Target, Transcription elongation factor 1 homolog from Chloropicon: MGKRKSSAPPPAKKKQPKVPTIFDCPFCQRKKSVTAELRHKTGTARIECRHCKAYYDCEINSLSEPIDVYSEWIDKCEQENEDYDE
Binder, the starting nanobody: QVQLVESGGGLVQPGGRLRLSCAASGFNIRLAYIQWYRQSPGTERELVAAIFGRNGITDYGDSVKGRFTISRDNAKTTVYLEMNSLKPEDTATYYCSAYLLFEEYWGRGTQVTVSS

Here is the predicted structure of the unmutated complex.
């Protein structure tokens, strides 16, 4: 199981742990256009860009965070692009 | 290596038609956000049309909506811009660009001149 990174506080001046829940789209360049919906009851998630409607569905666990879904989406896209070029 | 090569520009009369092509290589065209931009001397680049990734959703600049159509042929790895009802104000260098995984790529452009 993937383990989400906990924000360990460095100097006391930092705000509470920052867990991004909205992201930039890797495809249409729109900032803050991608959100993930995590459905813990079913162990699934969908991440989607509201502008270009690119999306990704995946499985999650109880420790998953939106950033984990986003990272997995990016990794899959990179792999698909590399496989196409090869 | 990513390459974008535009073609199909030329001189045309007002009311005429042209089809621009953007031949793409070095990446999976189905994943990319492909755009046509245009620029006249002394102006900033203007978005003309875009086609988004796998789902193929399109978008257009207000000045060309209803007259221009963007499309994609995945087998030929080519994106097209069909331009109808051309006006002198459509005169510009037209650039194809691709955005994929936070990287942006540009072609050299093709000239479209609409003379009255």
């Amino acid at each position: 199981m993937g383990k989400r990174k906990s924000s360990a506080p460095p100097p006391a001046k930092k705000k509470q742990p920052k867990v991004p829940t909205i992201f930039d789209c890797p495809f249409c360049q729109r900032k803050k256009s991608v959100t993930a919906e995590l459905r813990h009851k079913t162990g699934t998630a969908r991440i989607e860009c509201r502008h270009c409607k690119a999306y990704y569905d995946c499985e999650i666990n109880s420790l998953s965070e939106p950033i984990d879904v986003y990272s997995e989406w990016i990794d899959k896209c990179e792999q698909e692009n590399e496989d196409y070029d090869e | 290596q990513v390459q974008l090569v535009e073609s199909g520009g030329g001189l045309v009369q007002p009311g005429g038609r042209l089809r621009l092509s953007c031949a793409a290589s070095g990446f999976n065209i189905r994943l990319a956000y492909i755009q046509w931009y245009r620029q006249s001397p002394g102006t900033e680049r203007e978005l003309v049309a875009a086609i988004f990734g796998r789902n193929g959703i399109t978008d257009y600049g207000d000045s060309v909506k209803g007259r221009f159509t963007i499309s994609r042929d995945n087998a030929k790895t080519t994106v097209y811009l069909e331009m109808n009802s051309l006006k002198p104000e459509d005169t510009a260098t037209y650039y194809c660009s691709a955005y994929l995984l936070f990287e942006e790529y540009w072609g050299r452009g093709t000239q479209v001149t609409v003379s009255s």

Residues are numbered sequentially along each chain as shown, so the nanobody numbers follow no antibody scheme. The target belongs to a family of small zinc-binding proteins that accompany RNA polymerase II during transcription. Everything said here about structure or binding comes from computation; none of it has been measured.

The site combines two kinds of surface. One is a loop and strand region, running from the target's Asp24 to Gln29 and from His51 to Ala54, with Pro26, Phe27 and the cysteines offering greasy or compact surface. The other is helical and carries acids: Glu78, Glu80 and Asp85, alongside Cys77, Asn81 and Tyr84. In the starting model, binder Tyr33 and Tyr99 lie over the target's Phe27 and Cys28, Phe102 sits near Pro26 and Ile74, and Arg54 forms a salt bridge with Glu80.

What might Phe52Asn + Ile57Val + Leu100Arg do? In the incumbent, Phe52 rests on the target's Cys52, Ile57 on Lys53, and Leu100 on Phe27 and Asn81. The modelled interface improves greatly, and all three changes carry forward. The Asn52 side chain now hydrogen-bonds to the backbone of Cys52, Val57 touches Cys52 and Lys53, and Arg100 pairs with Asp85 while still resting on Asn81. A positive charge facing an acid is a likely contributor, though the three changes arrive together and can't be ranked.

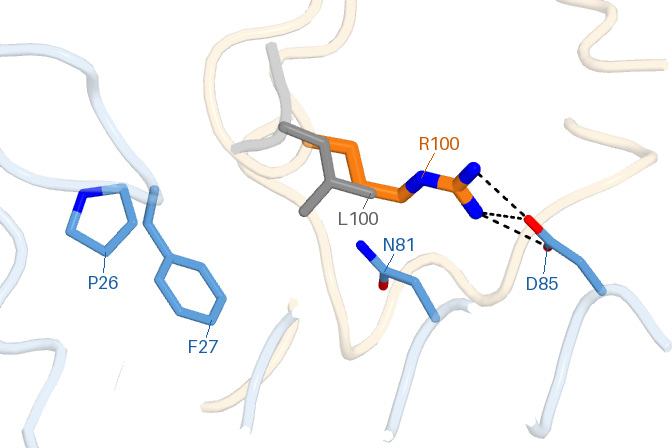
Leu100Arg near the target's Pro26, Phe27, Asn81 and Asp85, with the old side chain in gray, the new one in orange and the target in blue. Each close-up shows one of several predicted models, with close polar atoms joined by dashes; only those that persist from model to model count as bonds in the text.

Can Phe27Trp + Arg54Ser help as well? Binder Phe27 only grazes the target's Tyr84, whereas Arg54 lies on the target's Phe27 and holds the salt bridge with Glu80. Predicted binding is improved, so both changes join the incumbent. The backbone of Trp27 now hydrogen-bonds to Tyr84, and Ser54 still touches Phe27, but the salt bridge is gone. That bridge is apparently dispensable in this setting, perhaps because the other contacts make up for it.

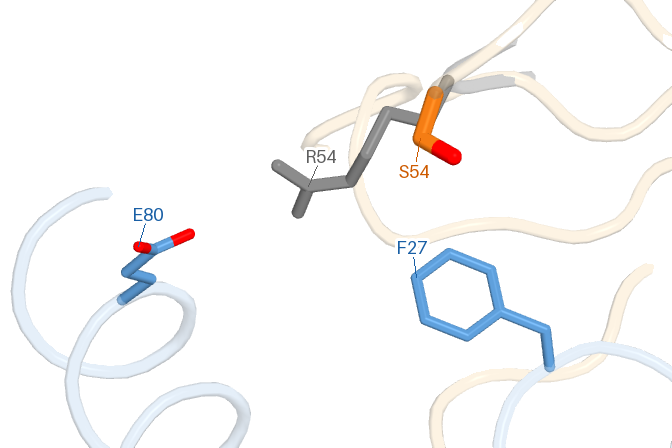
Arg54Ser near the target's Phe27 and Glu80.

How does the candidate Trp27Thr + Asn52Phe + Phe102Val compare? It alters the Trp27 backbone bond to Tyr84, the Asn52 side-chain bond to the Cys52 backbone, and the contacts of Phe102 with the target's Pro26, Gln29 and Ile74. Predicted affinity is far lower, and the incumbent stays. The model gives no trustworthy placement, so there are no new contacts to read. Losing a polar group at 52 and bulk at 102 may both matter.

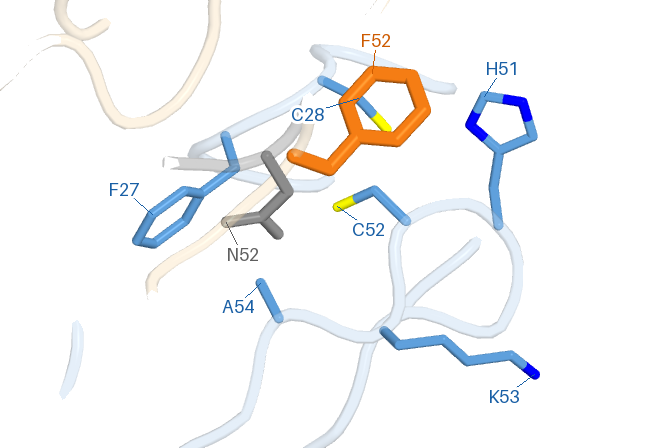
Asn52Phe, laid onto the earlier design's pose, near the target's Phe27, Cys28, His51, Cys52, Lys53 and Ala54.

Is a smaller edit at the same two places any different? Asn52Gly + Phe102Tyr removes the side chain that bonds to the Cys52 backbone and adds a hydroxyl to the ring lying against Pro26, Gln29 and Ile74. The candidate is computed to be strongly unfavorable, and nothing carries forward. Again no reliable pose emerges. Glycine can't make the side-chain bond that asparagine makes, which probably hurts, but the share due to Tyr102 is unknown.

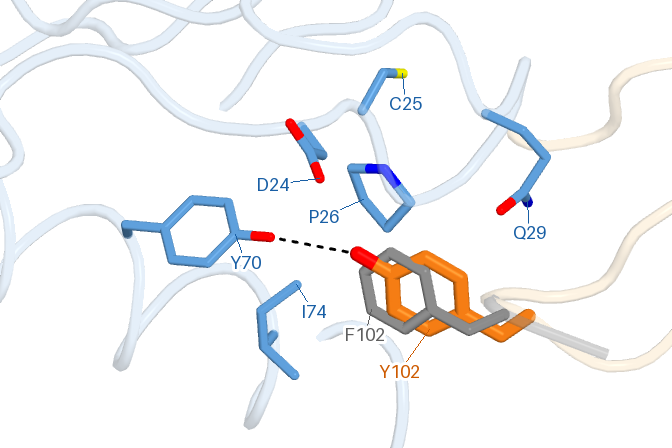
Phe102Tyr near the target's Asp24, Cys25, Pro26, Gln29, Tyr70 and Ile74.

Does it matter how a greasy side chain is branched? Ile34Leu + Leu101Ile swaps isomers. Ile34 has no lasting contact with the target; Leu101 lies on Cys77 and Glu78, and its backbone hydrogen-bonds to Gln29. Predicted binding is weaker, and the incumbent remains. Ile101 keeps both side-chain contacts but loses the backbone bond to Gln29. The altered side-chain shape may disturb the loop, though Leu34 could also play a part.

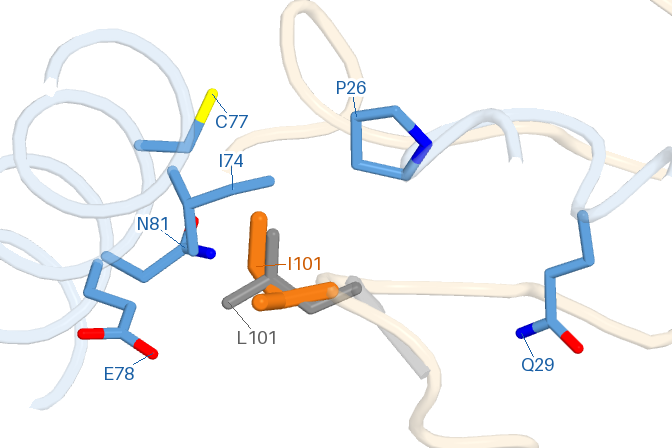
Leu101Ile near the target's Pro26, Gln29, Ile74, Cys77, Glu78 and Asn81.

Would a larger aromatic surface pay off? The candidate is Gly26Tyr + Arg30Ser + Tyr33Trp. Gly26 brushes Tyr84 and Asp85, Arg30 brushes the target's Phe27, and Tyr33 covers Phe27, Cys28 and Cys52. The modelled interface deteriorates badly, so the incumbent is kept. Yet Trp33 holds all of Tyr33's contacts and adds His51, while Tyr26 and Ser30 make only glancing contact. The contacts don't clearly explain the size of the drop; extra bulk at 26 or 33 may simply fit poorly.

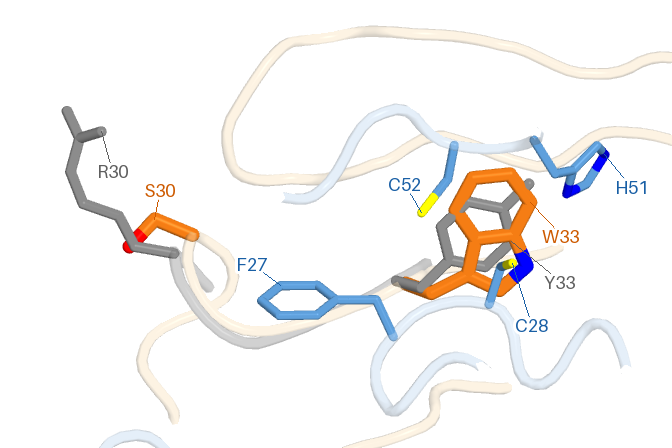
Tyr33Trp and Arg30Ser near the target's Phe27, Cys28, His51 and Cys52.

Can residues that never touch the target still count? Ile29Met + Ile34Leu alters two such positions. Predicted binding is stronger, and both changes carry forward. Met29 and Leu34 still make no lasting contact, but their neighbors do more: the Asn28 side chain hydrogen-bonds to Glu80, and Arg30 forms a salt bridge with it. The effect is probably indirect, through the shape of the loop. Leu34 also appeared in a losing candidate, so it seems tolerable at least in this company.

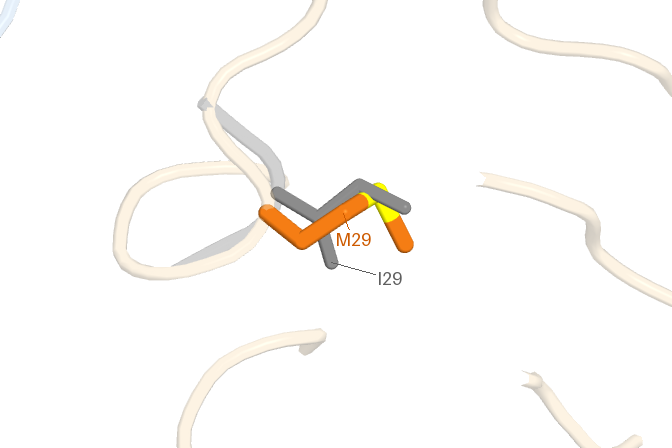
Ile29Met, with no target residue close enough to be drawn.

What if the positive charge moves from 100 to 33? In Tyr33Arg + Arg100Ile, the outgoing Tyr33 covers Phe27, Cys28 and Cys52, and the outgoing Arg100 pairs with Asp85 and rests on Asn81. Predicted affinity is much lower, and the incumbent stands. Arg33 still reaches Phe27 and Cys28 but not Cys52, and Ile100 merely grazes Pro26. An uncharged residue can't replace the salt bridge, a likely part of the loss.

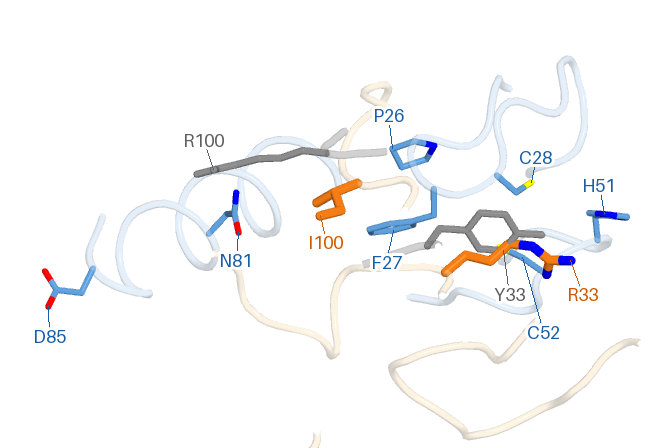
Tyr33Arg and Arg100Ile near the target's Pro26, Phe27, Cys28, His51, Cys52, Asn81 and Asp85.

Which charge suits position 30? Arg30Asp + Asp59Tyr reverses it, and also replaces an aspartate that bonds to and rests on the target's His51. The candidate is computed to be unfavorable, so neither change is kept. Asp30 leaves Glu80 and only grazes Phe27, while Tyr59 finds no steady partner. Two acids repel, which plausibly explains the lost contact at 30.

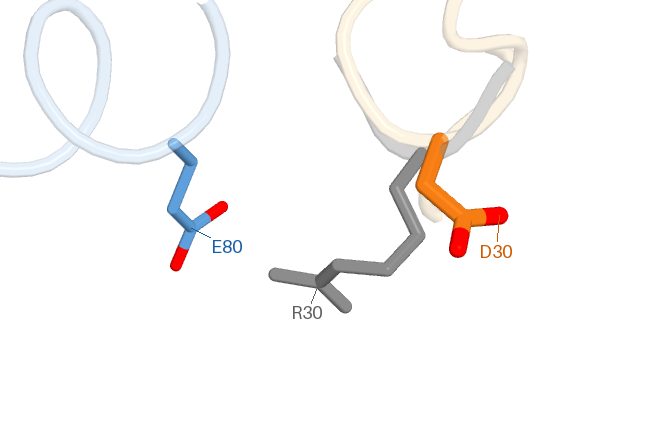
Arg30Asp near the target's Glu80.

Could grease replace polarity at 28 and 100? Asn28Ile + Arg100Tyr removes the Asn28 side-chain bond to Glu80 and the Arg100 bridge to Asp85. Predicted binding is greatly reduced, and the incumbent holds. Ile28 still lies on Tyr84, and Tyr100 gains Phe27 while keeping Asn81. Added aromatic contact seemingly doesn't compensate for the missing polar and charged partners.

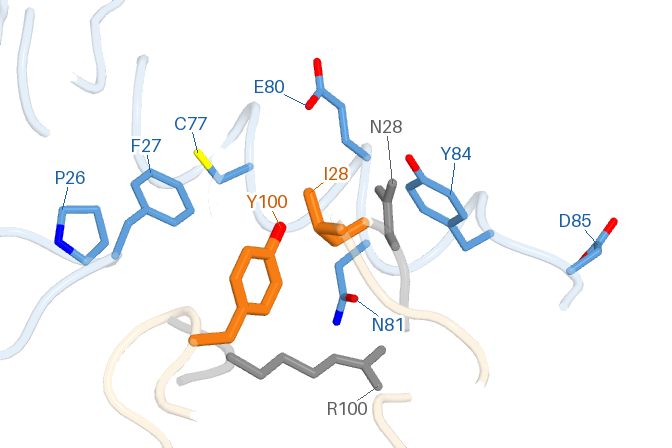
Arg100Tyr and Asn28Ile near the target's Pro26, Phe27, Cys77, Glu80, Asn81, Tyr84 and Asp85.

And phenylalanine at 100, with a trimmed residue at 57? Val57Ala + Arg100Phe touches the valine resting on Cys52 and Lys53 and, again, the arginine facing Asp85. The modelled interface is far worse, and the incumbent is unchanged. No dependable pose is returned. Phenylalanine carries no charge for Asp85, and alanine offers less surface; either could contribute.

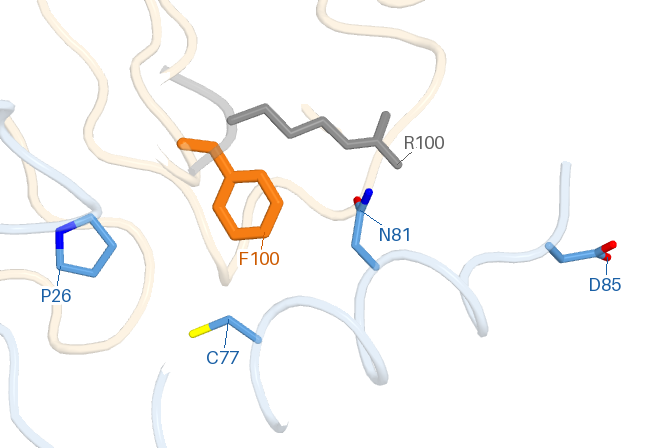
Arg100Phe near the target's Pro26, Cys77, Asn81 and Asp85.

Do the two tyrosines need their rings? Tyr33Leu + Tyr99Ile removes both, one from over Phe27, Cys28 and Cys52, the other from Cys28 and Gln29. Predicted binding is much weaker, and both tyrosines stay. Leu33 and Ile99 each touch only Gln29, and the Asn52 bond to the Cys52 backbone disappears too. Smaller, non-aromatic side chains probably cover this surface less well.

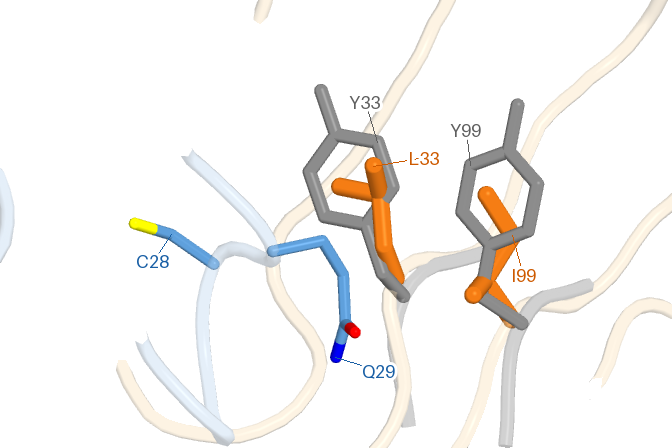
Tyr33Leu and Tyr99Ile near the target's Cys28 and Gln29, with the old binder laid onto the new pose.

Is histidine an adequate stand-in for Arg100? The candidate Asn52Ala + Arg100His also cuts back the asparagine that bonds to the Cys52 backbone. It is computed to be highly unfavorable, so the incumbent is retained. Ala52 just grazes Cys52, and His100 makes only fleeting contact with Gln29 and Asn81. Alanine lacks the polar group, and histidine is shorter and less reliably charged than arginine, so both losses make sense.

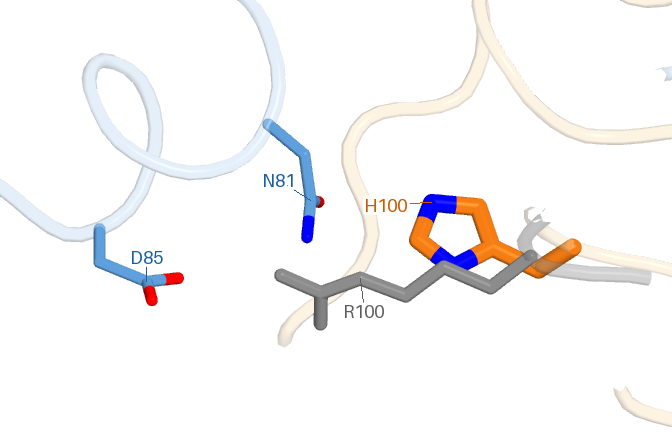
Arg100His near the target's Asn81 and Asp85.

What about Ala32Leu + Tyr33Ile, which enlarges a residue that grazes the target's Phe27 and removes the ring over Phe27, Cys28 and Cys52? Predicted affinity drops sharply, and nothing is carried forward. No credible pose is found. The missing ring is a reasonable suspect, but the added bulk at 32 can't be excluded.

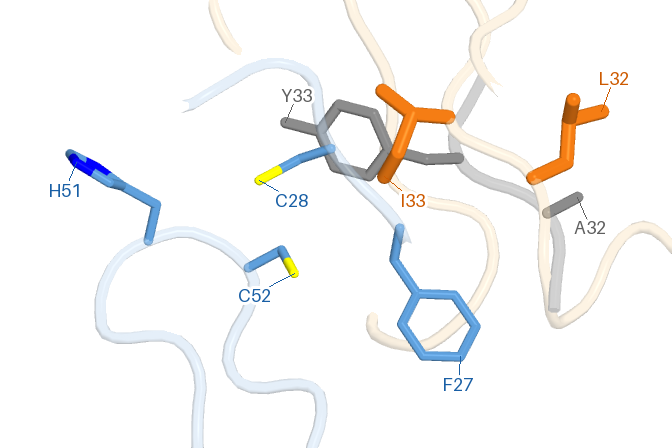
Tyr33Ile and Ala32Leu near the target's Phe27, Cys28, His51 and Cys52.

If Tyr33 loses only its hydroxyl, does the rest hold? Tyr33Phe + Asn52Phe + Tyr99Arg also replaces the Asn52 side-chain bond to Cys52 and the Tyr99 contacts with Cys28 and Gln29. The modelled interface deteriorates severely, and the incumbent stays. Phe33 keeps every contact of Tyr33, Phe52 shifts to Phe27 and Ala54, and the Arg99 side chain bonds to the backbone of Cys28. With 33 so little altered, the swap of polar for greasy at 52 may weigh more, but this isn't isolated.

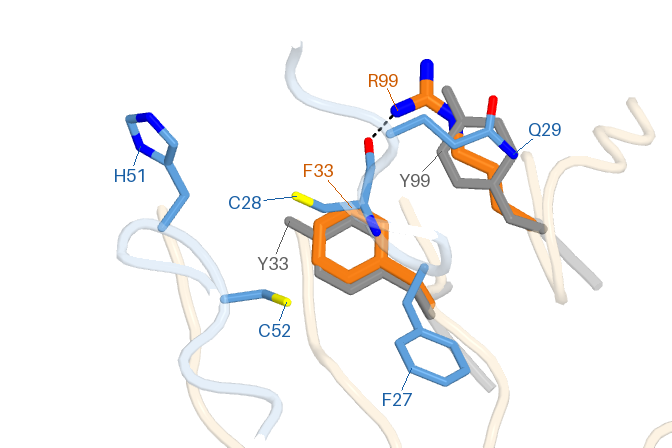
Tyr33Phe and Tyr99Arg near the target's Phe27, Cys28, Gln29, His51 and Cys52.

Can one loop take three smaller residues? Tyr99Ser + Arg100Asn + Phe102Ile affects the contacts with Cys28 and Gln29, the bridge to Asp85, and the ring against Pro26, Gln29 and Ile74. Predicted binding is far weaker, and all three originals remain. Ser99 only skims Phe27 and Gln29, Ile102 has no steady contact, and Asn100 gains a backbone bond to Gln29 without replacing the salt bridge. Lost surface and lost charge both plausibly count.

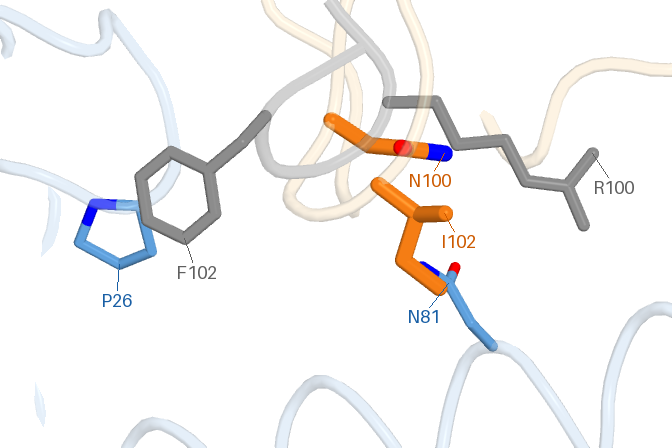
Phe102Ile and Arg100Asn near the target's Pro26 and Asn81, with the old binder laid onto the new pose.

Does a small polar residue suffice at 100? Gly26Asn + Arg100Ser pairs that test with a change at a glycine that brushes Tyr84 and Asp85. The candidate is predicted to bind much less well, and the incumbent is untouched. Asn26 has no steady contact, and Ser100 merely grazes Pro26. Serine is polar but uncharged and short, so it probably can't serve Asp85 as arginine does.

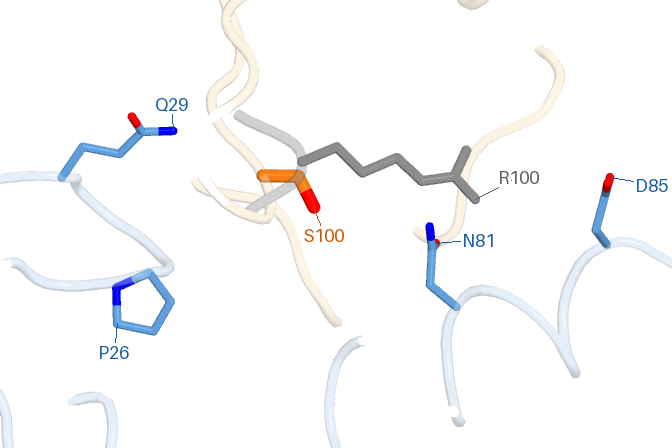
Arg100Ser near the target's Pro26, Gln29, Asn81 and Asp85.

How does the first loop cope with Arg30Tyr + Leu31Gln + Tyr33Asp? Arg30 bridges to Glu80, Leu31 lies on Phe27, Cys77 and Glu80, and Tyr33 covers Phe27, Cys28 and Cys52. Predicted affinity is far lower, and none of the changes is adopted. The model offers no pose worth interpreting. The candidate gives up a positive charge, a greasy contact and an aromatic ring at once, so the blame can't be divided.

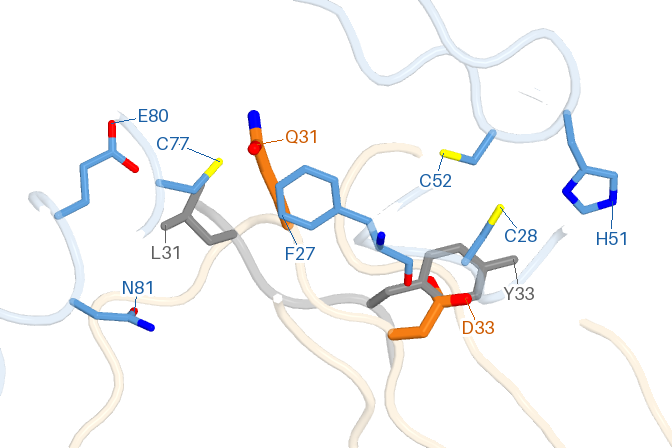
Tyr33Asp and Leu31Gln near the target's Phe27, Cys28, His51, Cys52, Cys77, Glu80 and Asn81.

The incumbent is therefore the overall best, predicted to be far better than the start. It carries Trp27, Met29, Leu34, Asn52, Ser54, Val57 and Arg100.

The final nanobody: QVQLVESGGGLVQPGGRLRLSCAASGWNMRLAYLQWYRQSPGTERELVAAINGSNGVTDYGDSVKGRFTISRDNAKTTVYLEMNSLKPEDTATYYCSAYRLFEEYWGRGTQVTVSS

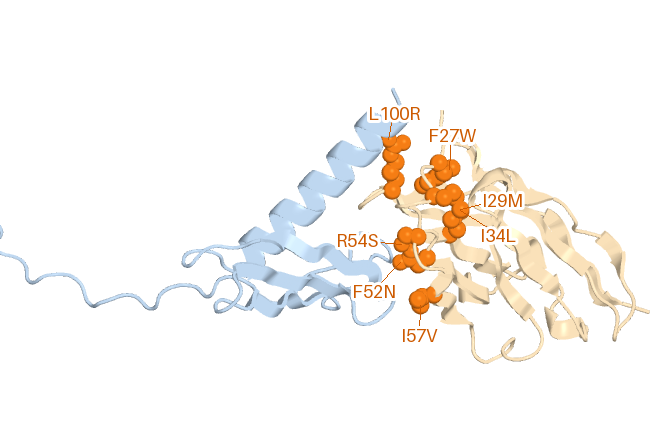
The whole final complex, with the target in pale blue, the binder in pale orange and the side chains that differ from the start as orange spheres.

What does this target want from a binder? The predictions favor positive charge toward the acidic helix: Arg100 facing Asp85 and Arg30 facing Glu80. Every replacement tried at 100, whether greasy, aromatic or small and polar, came with a large loss, though always beside another change. Arg54 shows that not every salt bridge is needed.

Against the loops, the predictions favor aromatic rings at 33, 99 and 102, and a small side chain that can hydrogen-bond at 52, where Asn52 meets the Cys52 backbone. Phenylalanine, glycine and alanine at 52 all appear in losing candidates. Bigger isn't safer: Trp33 gains a contact in a candidate that loses badly. Leu101, Val57 and Asp59 also look worth keeping, on thinner evidence.

What to avoid, then, is acid near Glu80, grease in place of Asn52 or Arg100, and loss of the rings. Residues behind the interface deserve attention too, since Met29 with Leu34 accompanies a predicted gain without touching the target. Most changes were tested in company, so these are leanings rather than proofs.